Designing a nanobody against a DUF2835 family protein

The surface this nanobody covered, on a DUF2835 family protein from Halomonadaceae, was a set of strands and neighboring loops, with aromatic and aliphatic side chains bordered by charged ones. All structures here were modeled, so every effect on binding is a prediction and not a measurement.

Target sequence: MAGESVIVDVVIHRDDWLRVYEGTAWRVWVRARDGRSVVFPARILQPWMEHEGVFGSFMIHYDGEGKFHSVEKIGDVPRDTPPSPIG

Starting nanobody: QVQLQESGGGLVQPGGSLRLSCAASGFTVSDKAMGWFRQAPGKEREFVAASIANLGITNYADSVKGRFTISTDNAKNTVYLQMNSLNSGDTAVYYCAAERTEIIIFDRPSSYSYWGQGTQVTVSS

Predicted structure:
């Protein structure tokens, strides 16, 4: 496993996720738990898509050049987490 | 071939304004994370501002919030940094940077693969 990781709390409601499915949005922007502003491809969260959208805390693994390696859901998203911008 | 060219630097009095430009070729600037960094003599390169124009996302260093504005002109494929209320602490070489990665951490130089040669900004009384 290469390099680095970041933990993100993600809230993407169904209407926003439909834009990913339709191809009119493809990236998610979040403030990570360590304070960093992070952008990643929405498609890496596809395995956790549910009827109401995508909800969870995720650990994203990537290498020192920023290339995606893997992602795992590590828990439920905190209750008052605001929706994650997607575009 | 990706290229970035900064311009607009110069000598300015404290309290003055400058607008830096970063003309890009080889990619569409609105699709990528674009960043501005600066380096003063004897200091490490520090983050100034970044944006992804097609997401409406901007991020600024605390030291420049409210004074600097990053923006993009898609027709010219150019990113701007409007710098207002300049002070001596803003003296530095300013670099434009562009991302080539899937995971982007805006204030981290390693998230950017392409860099311009820099333009000097000098704030003096």
């Amino acid at each position: 496993m290469a390099g680095e990781s970041v933990i993100v709390d993600v809230v993407i409601h169904r209407d926003d996720w439909l834009r990913v499915y339709e191809g009119t949005a493809w990236r998610v922007w979040v403030r990570a738990r360590d304070g960093r502003s992070v952008v990643f491809p929405a498609r890496i969260l596809q395995p956790w898509m549910e009827h109401e959208g995508v909800f969870g805390s995720f650990m994203i693994h990537y290498d020192g050049e920023g290339k995606f390696h893997s992602v795992e859901k590590i828990g439920d998203v905190p209750r008052d987490t605001p929706p994650s911008p997607i575009g | 071939q990706v290229q970035l060219q900064e311009s607009g630097g110069g000598l300015v009095q404290p309290g003055g304004s400058l607008r830096l430009s970063c003309a890009a070729s080889g990619f569409t600037v609105s699709d990528k994370a674009m960043g501005w960094f600066r380096q003063a003599p004897g200091k490490e390169r520090e983050f100034v501002a970044a944006s992804i124009a097609n997401l409406g996302i901007t991020n600024y260093a605390d030291s420049v919030k409210g004074r600097f504005t990053i923006s993009t002109d898609n027709a010219k494929n150019t990113v701007y940094l409007q710098m207002n209320s300049l002070n001596s602490g803003d003296t530095a070489v300013y670099y434009c940077a562009a991302e080539r990665t899937e995971i982007i951490i805006f204030d981290r130089p390693s998230s950017y693969s392409y860099w311009g040669q820099g333009t000097q900004v000098t704030v003096s009384s």

Numbering runs sequentially along each chain, without an antibody numbering scheme. Every variant edited the nanobody and was compared with the parent sequence, the best design up to that point.

The first variant was F106Y, in CDR3. F106 lay against target W29, S37 and V39 and made a backbone hydrogen bond with S37. The edit was expected to hurt, and the model could not place the nanobody reliably. Tyrosine's hydroxyl may have been awkward in this largely nonpolar spot.

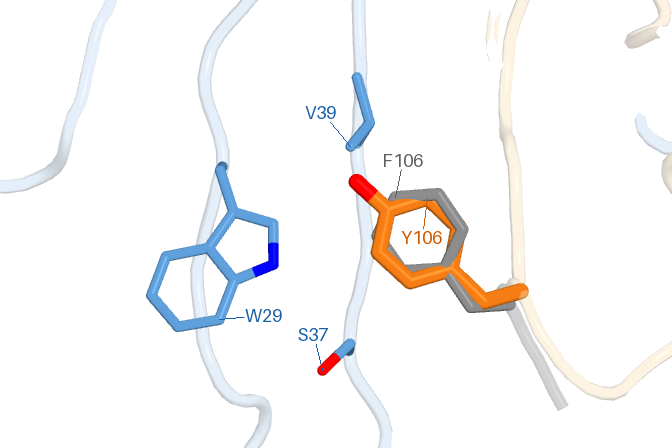
F106Y beside target W29, S37 and V39, with the old side chain gray, the new one orange and target residues blue. Throughout, dashed lines are the polar contacts of just the one model drawn; a bond that most other predictions lack is treated as absent in the text.

Next door, I105L changed a residue that rested on target R36 and Y62. This variant was expected to be a weaker binder, and its position was uncertain. Leucine is as greasy as isoleucine but branches farther from the backbone, so shape probably mattered.

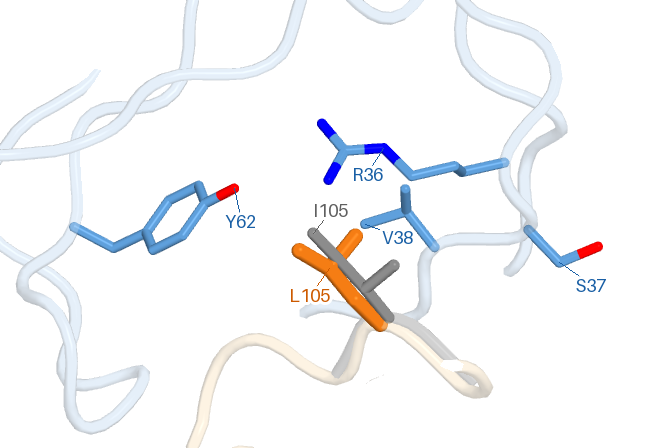
I105L with target R36, S37, V38 and Y62.

N54Y/T101K/F106Y paired the tyrosine at 106 with edits to N54, which grazed target R27, and T101, which leaned on target E65 and G66. The set was predicted to diminish binding and gave no dependable complex. F106Y had already fared poorly alone, so the other edits could not be judged.

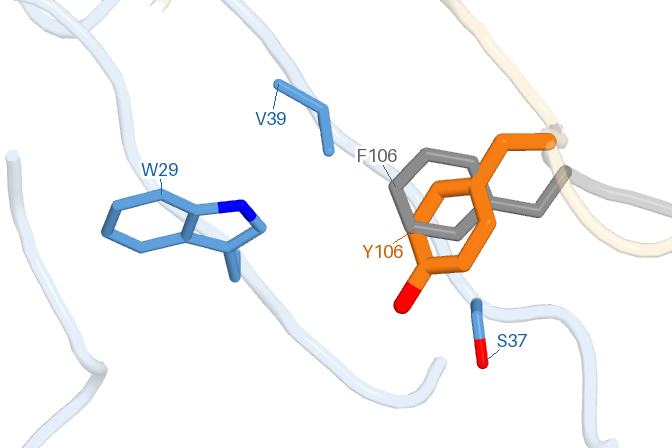
F106Y with target W29, S37 and V39.

F106I replaced the ring over target W29, S37 and V39 with a branched aliphatic chain. It was predicted to be advantageous and entered the parent sequence. I106 kept the backbone bond to S37 and the packing on S37 and V39, though it no longer reached W29, and nanobody I52 lost its packing on target R27. The contacts do not explain the gain, but isoleucine's preference for extended backbones may have suited pairing with a target strand.

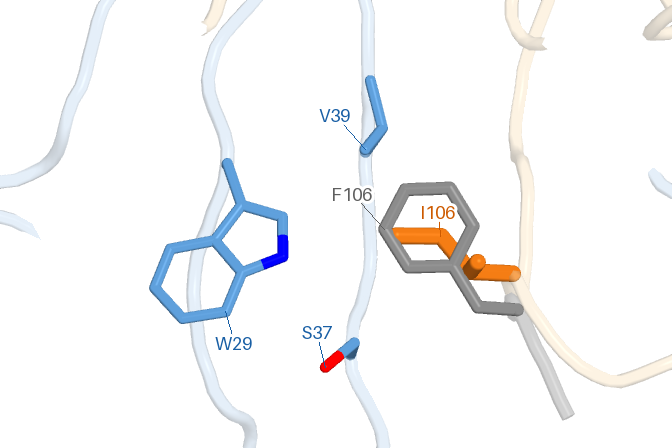
F106I with target W29, S37 and V39.

In D31V/I57T, the CDR1 residue D31 had hydrogen-bonded through its backbone to target R27, and the CDR2 residue I57 had touched target W29. The pair was predicted to be very damaging. With no trustworthy placement, the cause stayed unclear, though threonine offers less surface to a tryptophan ring.

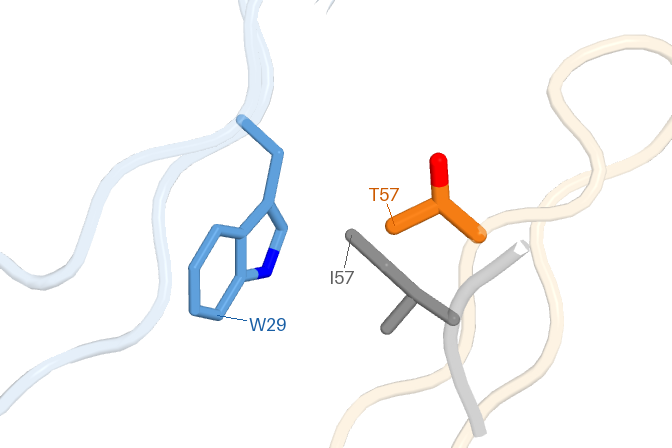
I57T beside target W29.

I104R altered a residue that both packed on target V39 and paired with its backbone. The variant was expected to be a much weaker binder, and no convincing complex emerged. A long, charged side chain was probably a poor partner for valine and may have unsettled the backbone pairing.

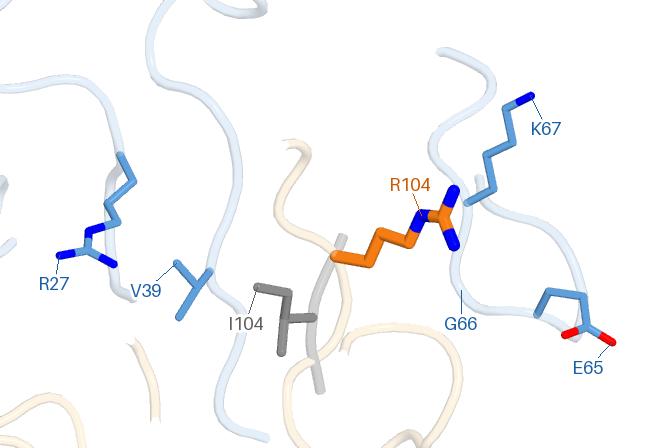
I104R with target R27, V39, E65, G66 and K67.

E99Y/T101E/I105T came next. In the current parent sequence, E99 formed a salt bridge with target R27, T101 had no consistent partner, and I105 contacted target R36 and V38. These edits were expected to hurt badly, and the binding arrangement was unresolved. Removing the acid near R27 or making 105 smaller and more polar could each have contributed.

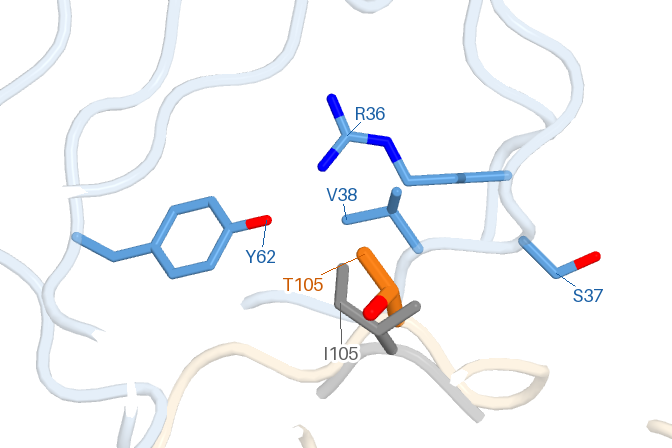
I105T with target R36, S37, V38 and Y62.

I103M/S110Y changed I103, nestled among target F40, I60, Y62, G66 and F68 with a backbone bond to G66, and S110, which skimmed target G64 and E65. The combination was predicted to diminish binding. M103 kept the packing and added V38, Y110 lay on E65 and G66, and nanobody L55 reached target R27. However, the bond to G66 disappeared, as did one from nanobody E102 to the target F68 backbone. The added packing apparently did not make up for those hydrogen bonds.

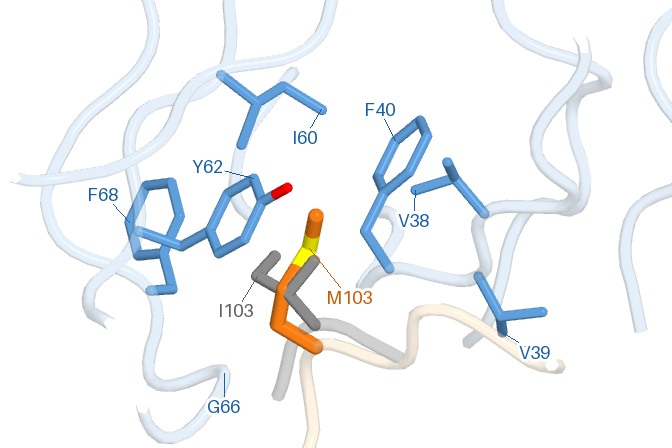
I103M among target V38, F40, I60, Y62, G66 and F68.

I57K/R108K edited I57, on target W29, and R108, which formed a salt bridge with target E4 but sat near the like charge of target R36. Together they were predicted to boost binding, and both were kept. K57 packed on W29 and also target P85, while K108 held E4 without crowding R36. Extra reach at 57, less repulsion at 108, or both could account for the gain.

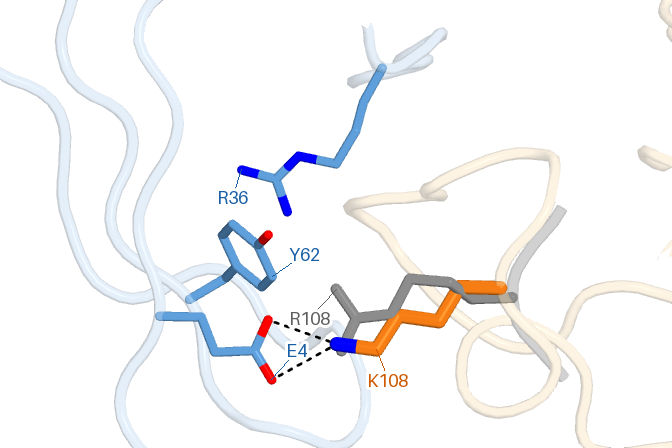
R108K with target E4, R36 and Y62.

E102Y/K108L replaced two charged residues. E102 had packed on target P41 and F68, bonded to the F68 backbone and formed a salt bridge with target R43, while K108 had paired with E4. The result was expected to be a far weaker binder. Y102 only brushed the surface, L108 found no lasting partner, and nanobody T101 and I103 lost packing on target E65 and G66, respectively. Losing these polar links probably loosened CDR3.

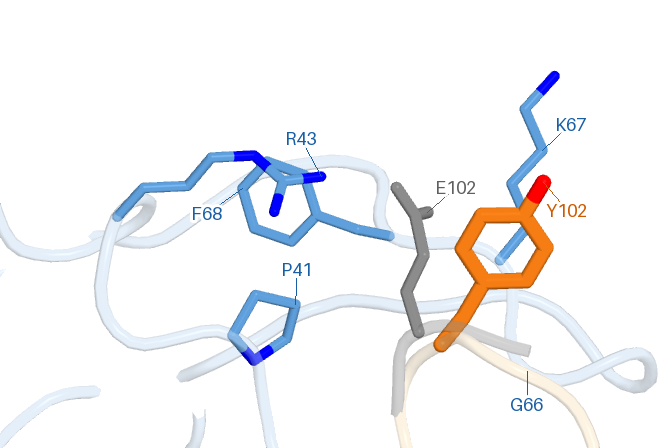
E102Y with target P41, R43, G66, K67 and F68.

A33Y/L55W/E99W put aromatics in all three CDRs. A33 had grazed target R27, L55 had covered target V39, I86 and G87, and E99 had paired with R27. The trio was predicted to be highly damaging. Y33 packed on R27 and V39, and W55 spread across target R27 to W29 and P85 to G87, bonding to the I86 backbone. Yet W99 made no stable contact, and nanobody D31 lost its bond to R27. The polar partners of R27 may have been worth more than the added bulk.

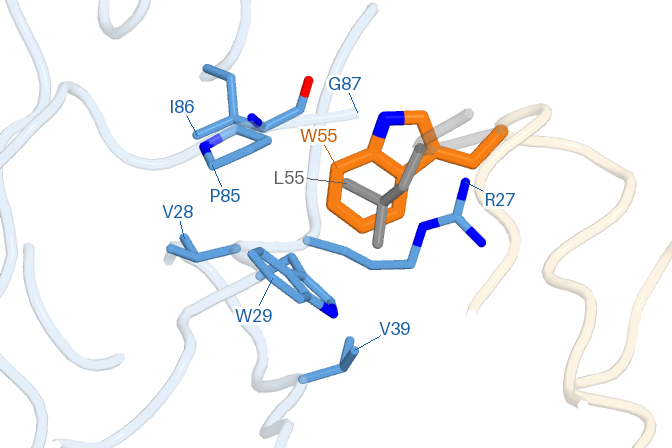
L55W with target R27, V28, W29, V39, P85, I86 and G87.

In D31N/I52V/D107P, D31 had its backbone bond to target R27, I52 lightly touched R27 and V39, and D107 had no regular contact. The edits were expected to help and were carried forward. N31 kept the bond, V52 settled on target W29 and P107 on target R36, and nanobody N59 and I106 also gained packing on W29. A closer fit around the tryptophan or a stiffer CDR3 could have been responsible.

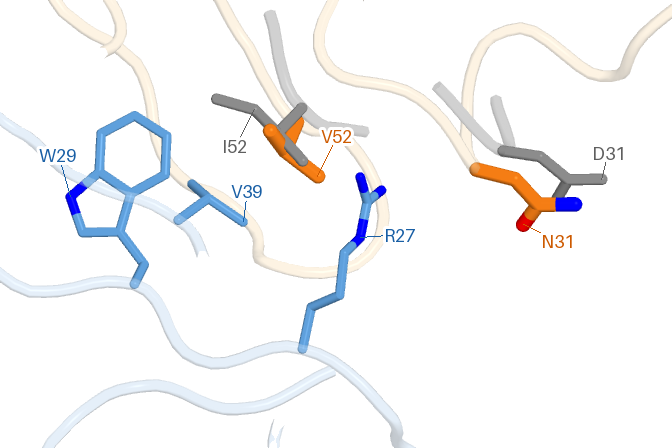
I52V and D31N with target R27, W29 and V39.

N31D/S113A restored aspartate at the position bonded to target R27 and trimmed S113, which had no persistent target contact. The pair was predicted to be tolerated, with essentially no change, so the parent sequence stayed. D31 made the same bond and A113 remained unengaged, although nanobody E102 lost a backbone bond to target G66. A bond made through the backbone at 31 presumably served equally with either side chain.

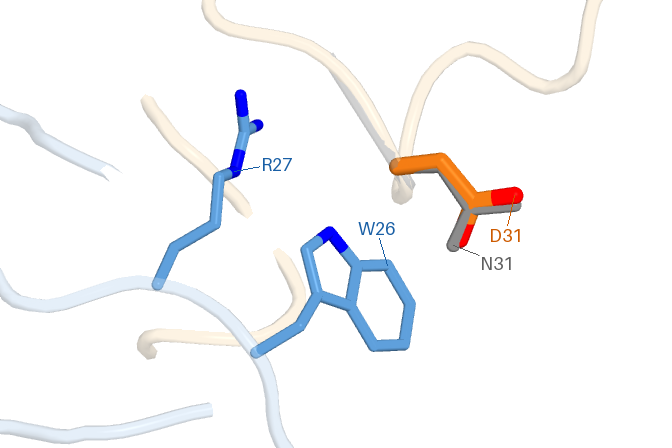
N31D beside target W26 and R27.

L55V/T101H changed L55, then against target W29, V39 and P85 to G87, and T101, which touched target G66 and bonded to the E65 and G66 backbone. This variant was expected to be a stronger binder and became the parent sequence. V55 kept P85 to G87 and traded W29 and V39 for R27, while H101 lay along target E65, G66 and K67. Nanobody R100 gained a salt bridge with E65 and E102 reached K67, though the N31 bond to R27 and the E102 bridge to R43 were lost. A fuller grip on the E65 loop may have outweighed those losses.

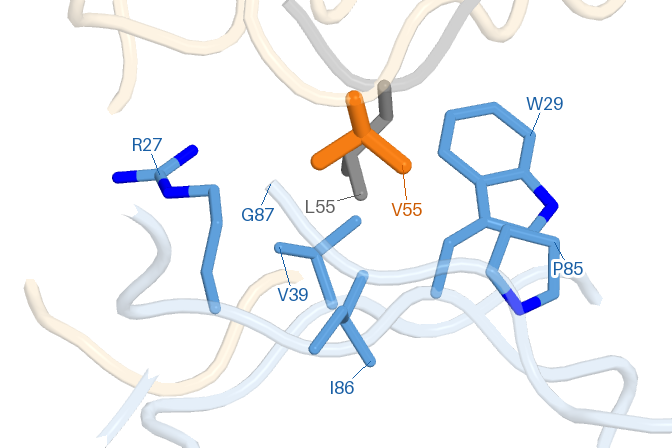
L55V with target R27, W29, V39, P85, I86 and G87.

V55L/I106R/S110V altered V55, on target R27 and P85 to G87, I106, on target W29, S37 and V39, and S110, now bonded to the target G64 backbone. The set was predicted to diminish binding sharply and could not be positioned with confidence. Leucine had served at 55 before, so charge at 106 and the lost hydroxyl at 110 were likelier causes.

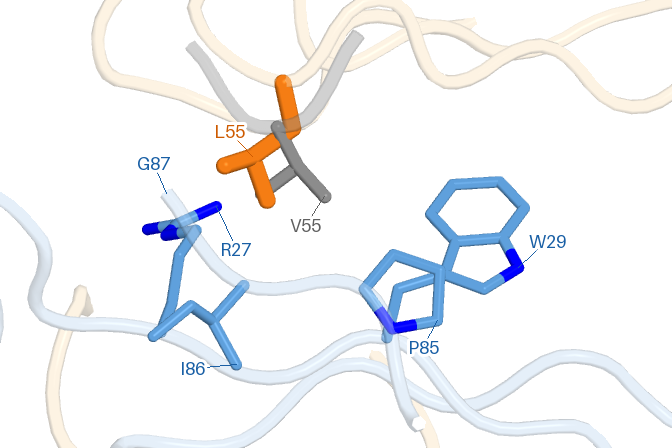
V55L, with the variant laid onto the earlier design's pose, near target R27, W29, P85, I86 and G87.

A33W/N54E edited two residues with only glancing contacts, A33 to target R27 and N54 to target G87. It was expected to hurt greatly, and the modeled complex was unreliable. Tryptophan may have been too large for alanine's space, though N54E could not be cleared.

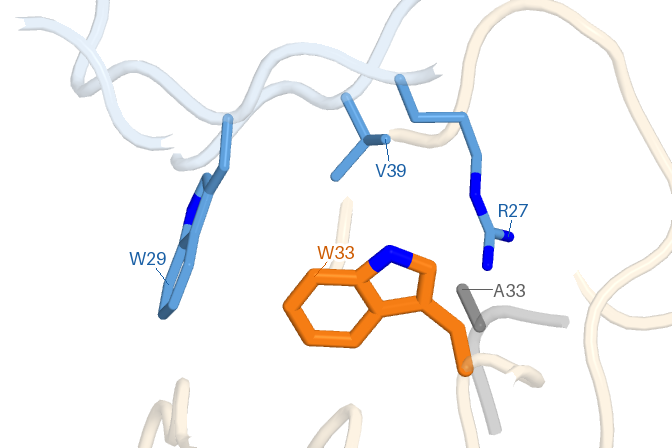
A33W with target R27, W29 and V39.

R100Y replaced the arginine that packed against target E65 and formed a salt bridge with it. This single edit was predicted to be severely damaging. Y100 had no steady partner, nanobody H101 and E102 lost target K67, and V55 lost target R27, although N31 regained its bond there. The charge pair had probably helped hold CDR3 against the E65 loop.

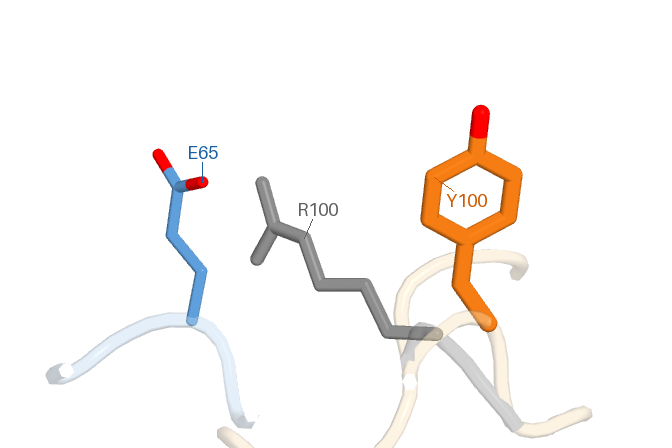
R100Y beside target E65.

The best design overall was the L55V/T101H variant, expected to be a much stronger binder than the start and modeled with a confident interface. It carried D31N/I52V/L55V/I57K/T101H/F106I/D107P/R108K.

Final nanobody: QVQLQESGGGLVQPGGSLRLSCAASGFTVSNKAMGWFRQAPGKEREFVAASVANVGKTNYADSVKGRFTISTDNAKNTVYLQMNSLNSGDTAVYYCAAERHEIIIIPKPSSYSYWGQGTQVTVSS

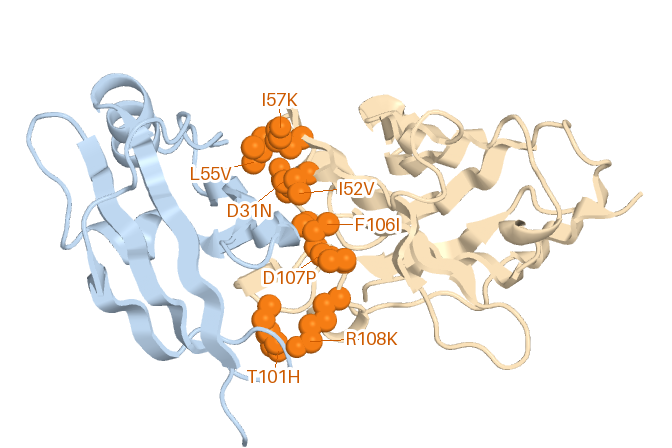
The final complex, with the target pale blue, the nanobody pale orange and side chains that differ from the start as orange spheres.

For this target, the predictions favored a CDR3 core of isoleucines at 103 to 106, paired through the backbone with target G66, V39 and S37. Position 103 sat among target F40, I60, Y62 and F68, 104 covered V39, 105 rested on R36, V38 and Y62, and 106 lay by W29. Around that core, they favored complementary charges: nanobody E99 for target R27, R100 for E65 and K108 for E4, with E102 bonded to the F68 backbone. The preferred combinations also put histidine at 101 along the E65 loop, proline at 107, and valines at 52 and 55 plus lysine at 57 around target W29 and P85 to G87, though none of these was tested alone. The predictions argued against charged or polar side chains in the isoleucine run, against even leucine at 105, and against aromatics replacing the small A33 or the charged residues at 99, 100 and 102.